Scientist: The target is a DUF6922 domain-containing protein from Chloroflexota: MSSMASSENTTTIEHPSSTNKLPSYTHRFFWDVDPMQLEIDEHYRYVVERLLEYGDLPAVRWLLAFFSPQDIIPVLQTSRRLSPFSANYWALFFDVNKENILCLSTPSLREPKPIWPY

The starting minibinder has 68 residues: MKTIEEILERIEKILEKSYYLLMLLLKAKEKGDDEEIERIQEKLKELAKELRKAYKELQEAKKEEKKS

Predicted starting complex, target first:
Amino acid sequence: MSSMASSENTTTIEHPSSTNKLPSYTHRFFWDVDPMQLEIDEHYRYVVERLLEYGDLPAVRWLLAFFSPQDIIPVLQTSRRLSPFSANYWALFFDVNKENILCLSTPSLREPKPIWPY
Amino acid sequence: MKTIEEILERIEKILEKSYYLLMLLLKAKEKGDDEEIERIQEKLKELAKELRKAYKELQEAKKEEKKS
């Protein structure tokens, strides 16, 4: 059955919130959707980004309990929405090289704007 | 002894201390107090090591609980 290709990743439906729904105490951080309808596995980057940026202690505690480093670190590295402040904080705590974090390693290039014709 | 709940409580305490240090860091930067900035950054580095250790223990404890 090579077509399966071990898509069964792992692992493991871990304990805590085996459900695919956000805990109620995190809902206030998701003002642009209905958090009761949000399915974590389909939108996990959004969930991780939002809570890394805005979550309070209970919400971040849940985030770290629910997700593994393998889930969180790629989001930290590839996000374009995290502020530099949050990205620097979490890079320190996950020991991620800032050169591997998109929003820290890709400075805005100030392209010269052709103002004068010539 | 080291239950998942106990590890999560430690993680929460580490995060709480780091948030407080971040507030102090921002104030030190507003004052240009380089010695205080460096002192706070060293404390944050130590908390980061503690968080990484606790988070690793959390992952291990989650695996062990799954066996029971």

Where do they meet?

Colleague: Two binder helices cover a largely hydrophobic, helical patch of the target. The first lies along target Leu57, Arg61, Phe85 and Tyr89, the second along Leu64, Pro69 and Leu92 through Asp95. The structures are modelled, so every binding effect is a prediction, not a measurement.

Scientist: Briefly, how does Leu26Asn with Glu65Leu change binding?

Colleague: Predicted binding stays about the same. Binder residue 26 gives up touching target Phe85, apparently a dispensable contact, and neither side chain at 65 engages the target. The starting design stays.

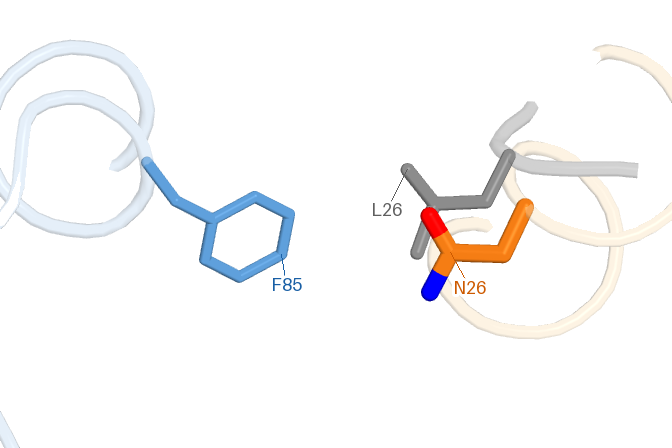
Leu26Asn near target Phe85, with the old side chain gray, the new one orange and target residues blue. Only one of the repeated predictions is pictured each time, with dashes for its possible hydrogen bonds; the discussion ignores those that don't recur across predictions.

Scientist: Would you expect Leu8Glu with Leu58Met to loosen the hold?

Colleague: Yes, the predicted hold loosens greatly, and no reliable binding arrangement emerges. Binder Leu8 rests against target Arg61 and Ala65, while Leu58 grazes Leu64 and Ala65. Putting a charge in that nonpolar contact may be costly, but either edit could be responsible.

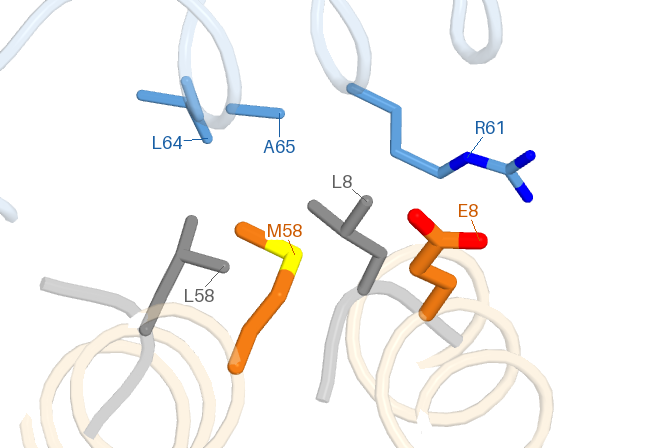
Leu8Glu and Leu58Met with target Arg61, Leu64 and Ala65.

Scientist: Do Glu9Asp and Tyr55Met together push affinity up or down?

Colleague: Up, by prediction. Binder Asp9 forms a salt bridge to target Arg61 that Glu9 lacked. Met55 keeps contact with target Leu64 and Pro69 but loses the tyrosine's backbone hydrogen bonds and its contacts with Ser68 and Phe94. The new charge pair may outweigh those losses, though the edits aren't separated. Both carry forward into the best design so far.

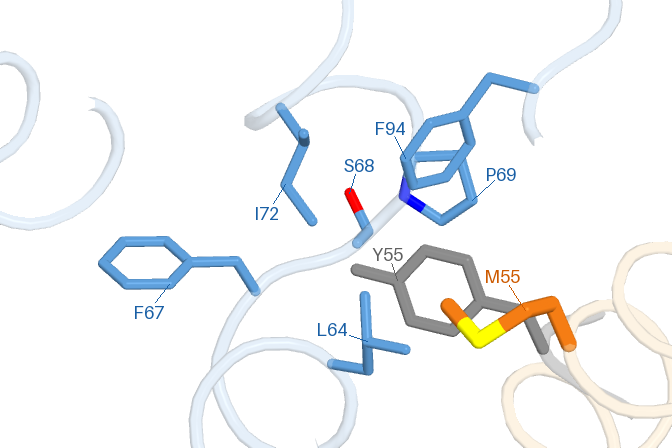
Tyr55Met among target Leu64, Phe67, Ser68, Pro69 and Phe94.

Scientist: If you tried Ala48Gln with Leu58Ile, what would you anticipate?

Colleague: A steep predicted decline, without a dependable model of the complex. Binder Ala48 sits against target Leu92 and Phe93, where glutamine might not fit, but the edit beside target Ala65 could matter as much.

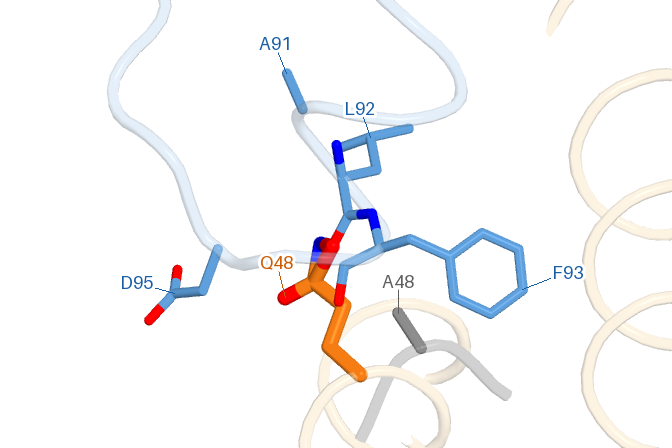
Ala48Gln near target Leu92, Phe93 and Asp95.

Scientist: Is the Gln41Phe and Ala48Asp mutant predicted to strengthen or weaken binding?

Colleague: To weaken it sharply, leaving the binder's placement uncertain. Binder Gln41 has no lasting target contact, so I suspect Asp48, which would bring a charge against hydrophobic target Leu92 and Phe93.

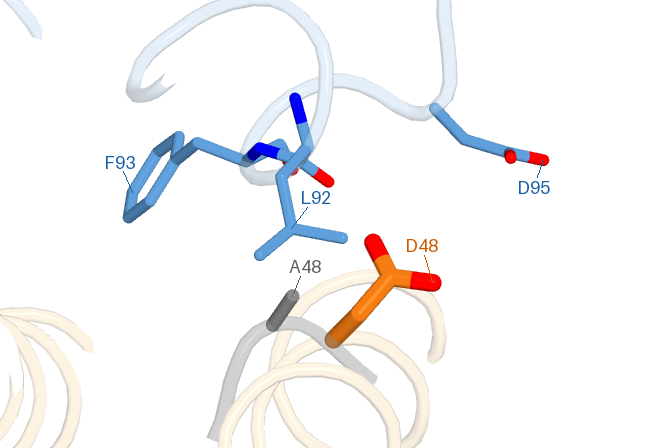
Ala48Asp near target Leu92, Phe93 and Asp95.

Scientist: What does Tyr19Glu do?

Colleague: It leaves predicted binding essentially as is. Binder residue 19 still touches target Leu57 but no longer Tyr89, suggesting the aromatic ring is optional. The edit isn't kept.

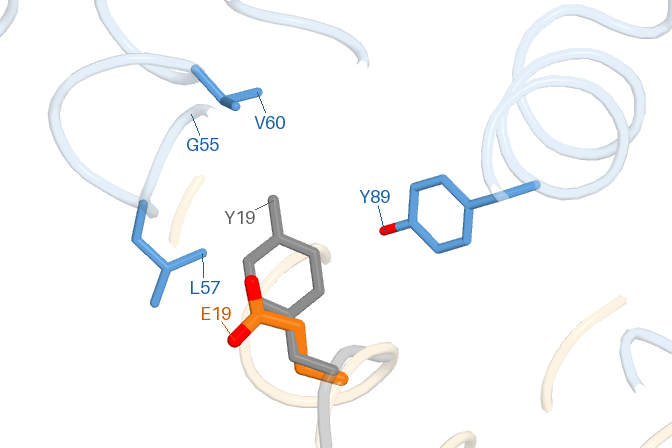
Tyr19Glu with target Leu57, Val60 and Tyr89.

Scientist: Would Leu58Ile alone loosen the hold?

Colleague: Yes, substantially, in the prediction. Binder Ile58 presses on target Ala65, which leucine only brushed. Binder Gln59 loses target Pro69, yet other contacts appear, so contacts don't explain the drop. Perhaps branching near the backbone suits this helix position poorly. This edit could account for the earlier decline without Ala48Gln.

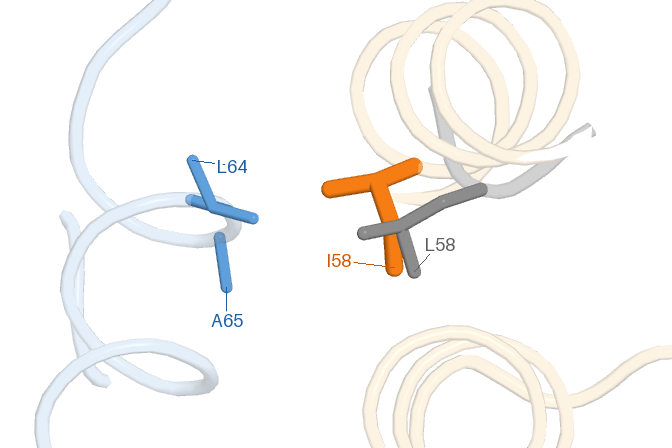
Leu58Ile beside target Leu64 and Ala65.

Scientist: What's your opinion of Leu44Pro with Ala48Val: affinity up or down?

Colleague: Predicted affinity goes far down. The binder shifts, and its residues 18, 47 and 48 lose target Phe93, although Leu15 gains it. Proline may distort the second helix, and valine may crowd the space alanine filled.

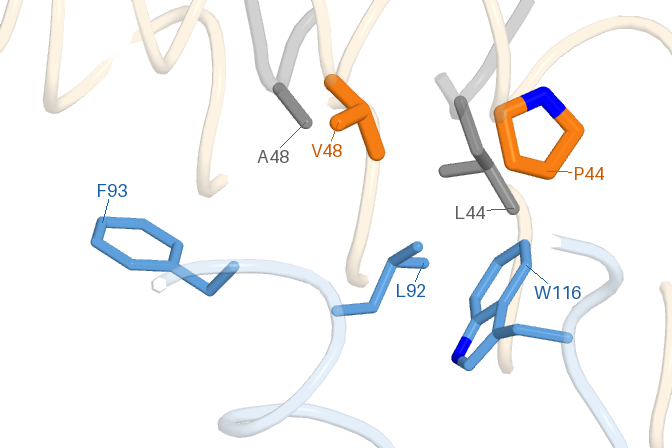
Leu44Pro and Ala48Val with target Leu92, Phe93 and Trp116.

Scientist: What would you anticipate from Glu16Met with Leu22Val?

Colleague: A predicted improvement. Binder Met16 touches target Leu57 as glutamate did, plausibly a better match for that hydrophobic neighbor. Val22 keeps target Phe85 and Tyr89 while dropping Tyr118, and binder Leu26 regains a contact with Phe85. Neither edit can claim sole credit, and both join the best design so far.

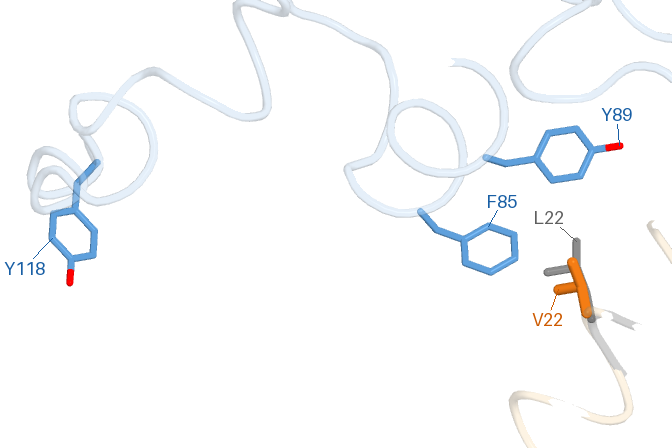
Leu22Val with target Phe85, Tyr89 and Tyr118.

Scientist: Should Glu12Asp with Met16Ile strengthen or weaken binding?

Colleague: They're predicted to weaken it. Binder Asp12 retains the salt bridge to target Arg61 but loses glutamate's contact with Leu57, while Ile16 still touches Leu57. Shorter reach may matter, as may both new residues' lower preference for helices.

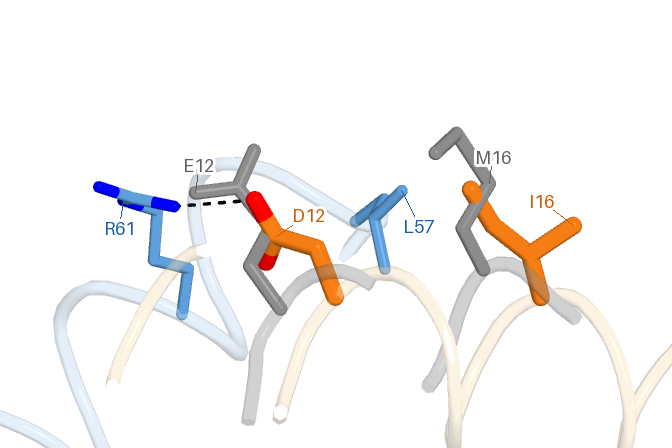
Glu12Asp and Met16Ile with target Leu57 and Arg61.

Scientist: How does Lys62Ser change binding?

Colleague: It erodes predicted binding. Binder Lys62 hydrogen-bonds to the backbone of target Ala65, and serine seems too short to do so. Nearby, binder Met55 trades target Pro69 for Phe94, so the lysine may steady this end of the interface.

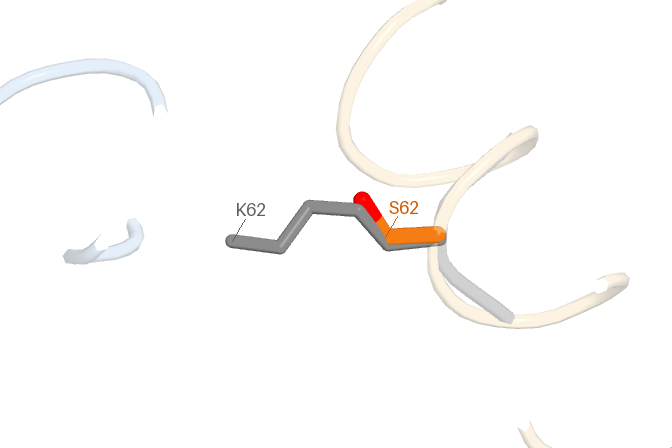
Lys62Ser, with the old binder laid onto the new pose and no target residue close enough to draw.

Scientist: Would you expect Ala48Thr with Leu51Lys to loosen the hold?

Colleague: Yes, the modelled hold loosens. The binder shifts, and its Thr48 loses target Phe93 and only skims Leu92. Lys51 keeps leucine's contact with Phe93 and adds a hydrogen bond to the Leu92 backbone, but that may not repay placing polar groups on a hydrophobic surface.

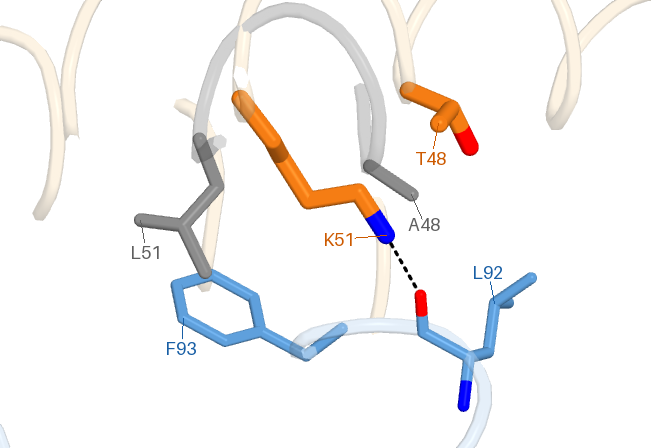
Ala48Thr and Leu51Lys with target Leu92 and Phe93.

Scientist: Does Glu5Gln with Met55Lys move affinity up or down?

Colleague: Sharply down in the prediction, with no trustworthy bound structure. Binder Gln5 lacks the charge that paired with target Arg61, and Lys55 would put a charge where methionine meets target Leu64 and Pro69. Either could hurt.

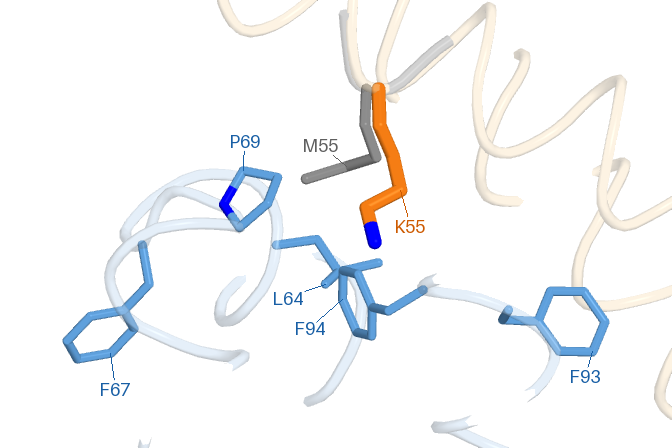
Met55Lys, laid onto the earlier design's pose, near target Leu64, Phe67, Pro69 and Phe94.

Scientist: If you tried Ile11Thr with Tyr19Met, what would you anticipate?

Colleague: A predicted decline. Binder Met19 loses target Tyr89, and binder Leu15 loses Leu57. Glutamate at 19 gave up Tyr89 harmlessly, so suspicion leans toward Thr11. Like isoleucine, it only grazes target Leu64, but it might weaken the binder's own core.

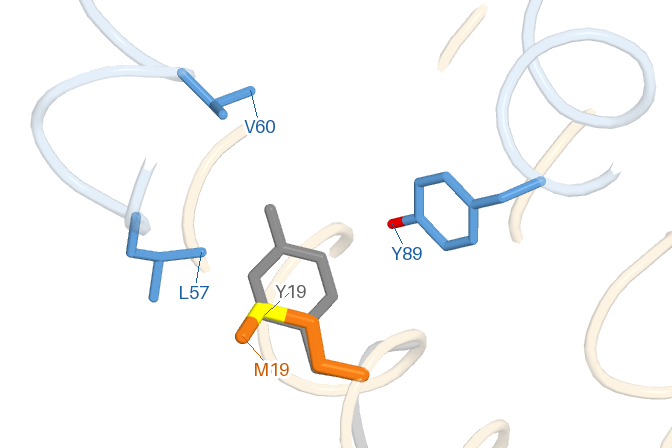
Tyr19Met with target Leu57, Val60 and Tyr89.

Scientist: Is Ile11Tyr predicted to strengthen or weaken binding?

Colleague: To weaken it greatly, and the binder finds no convincing position. Its Ile11 has only slight contact with target Leu64, which explains little. A bulky ring might disrupt how the binder's helices fit together.

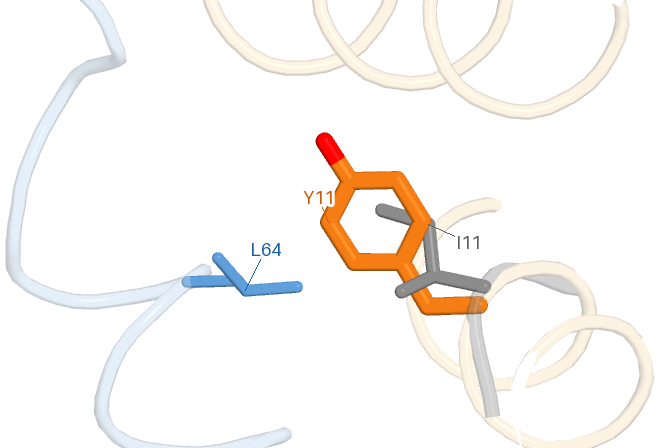
Ile11Tyr, laid onto the earlier design's pose, beside target Leu64.

Scientist: Briefly, what does Leu51Phe do to binding?

Colleague: It boosts predicted binding. Binder Leu51 contacts only target Phe93, whereas phenylalanine also reaches Leu64 and Phe94, and binder Leu15 now meets Phe93 too. The larger ring seems to fill this hydrophobic hollow better, and it's kept.

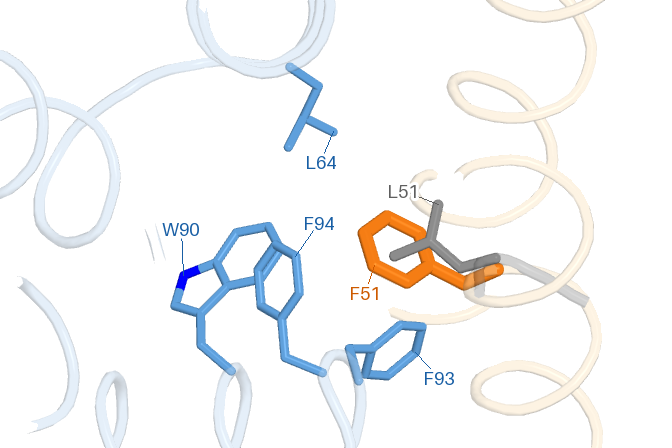
Leu51Phe among target Leu64, Trp90, Phe93 and Phe94.

Scientist: Which design comes out best overall?

Colleague: The one carrying Glu9Asp, Glu16Met, Leu22Val, Leu51Phe and Tyr55Met. It's predicted to bind far better than the start, with a confidently modelled interface: MKTIEEILDRIEKILMKSYYLVMLLLKAKEKGDDEEIERIQEKLKELAKEFRKAMKELQEAKKEEKKS

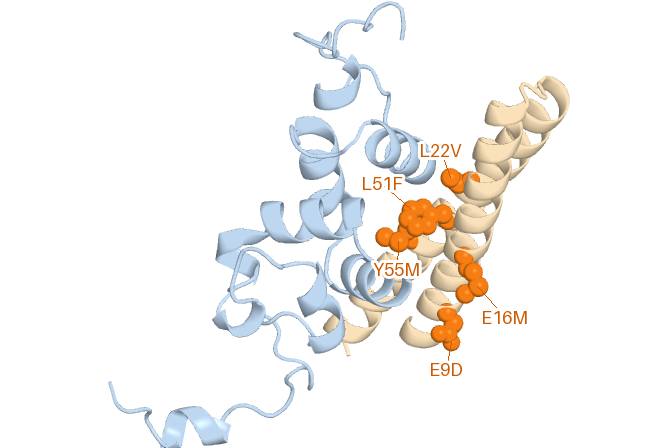
The final complex, with the target pale blue, the binder pale orange and side chains that differ from the start as orange spheres.

Scientist: So what does this target want from a binder?

Colleague: The predictions favor hydrophobic coverage of target Leu64, Phe93 and Phe94, centered on binder Phe51 and supported by Leu15, Leu47, a small Ala48 and Met55. Along the first helix, they favor nonpolar Leu8, Met16 and Val22, with acidic residues at 5, 9 and 12 around target Arg61. Binder Lys62 supplies a useful backbone hydrogen bond, and the untested Ser18 and Arg52 bond to target Tyr89 and the Leu92–Phe93 backbone. Binder positions 19, 26 and 65 look more forgiving.

The clearest things to avoid are tyrosine at 11, isoleucine at 58 and serine at 62, each unfavorable alone. From paired edits, the predictions also caution against charges at 8, 51 or 55, anything larger than alanine at 48, and proline within the second helix.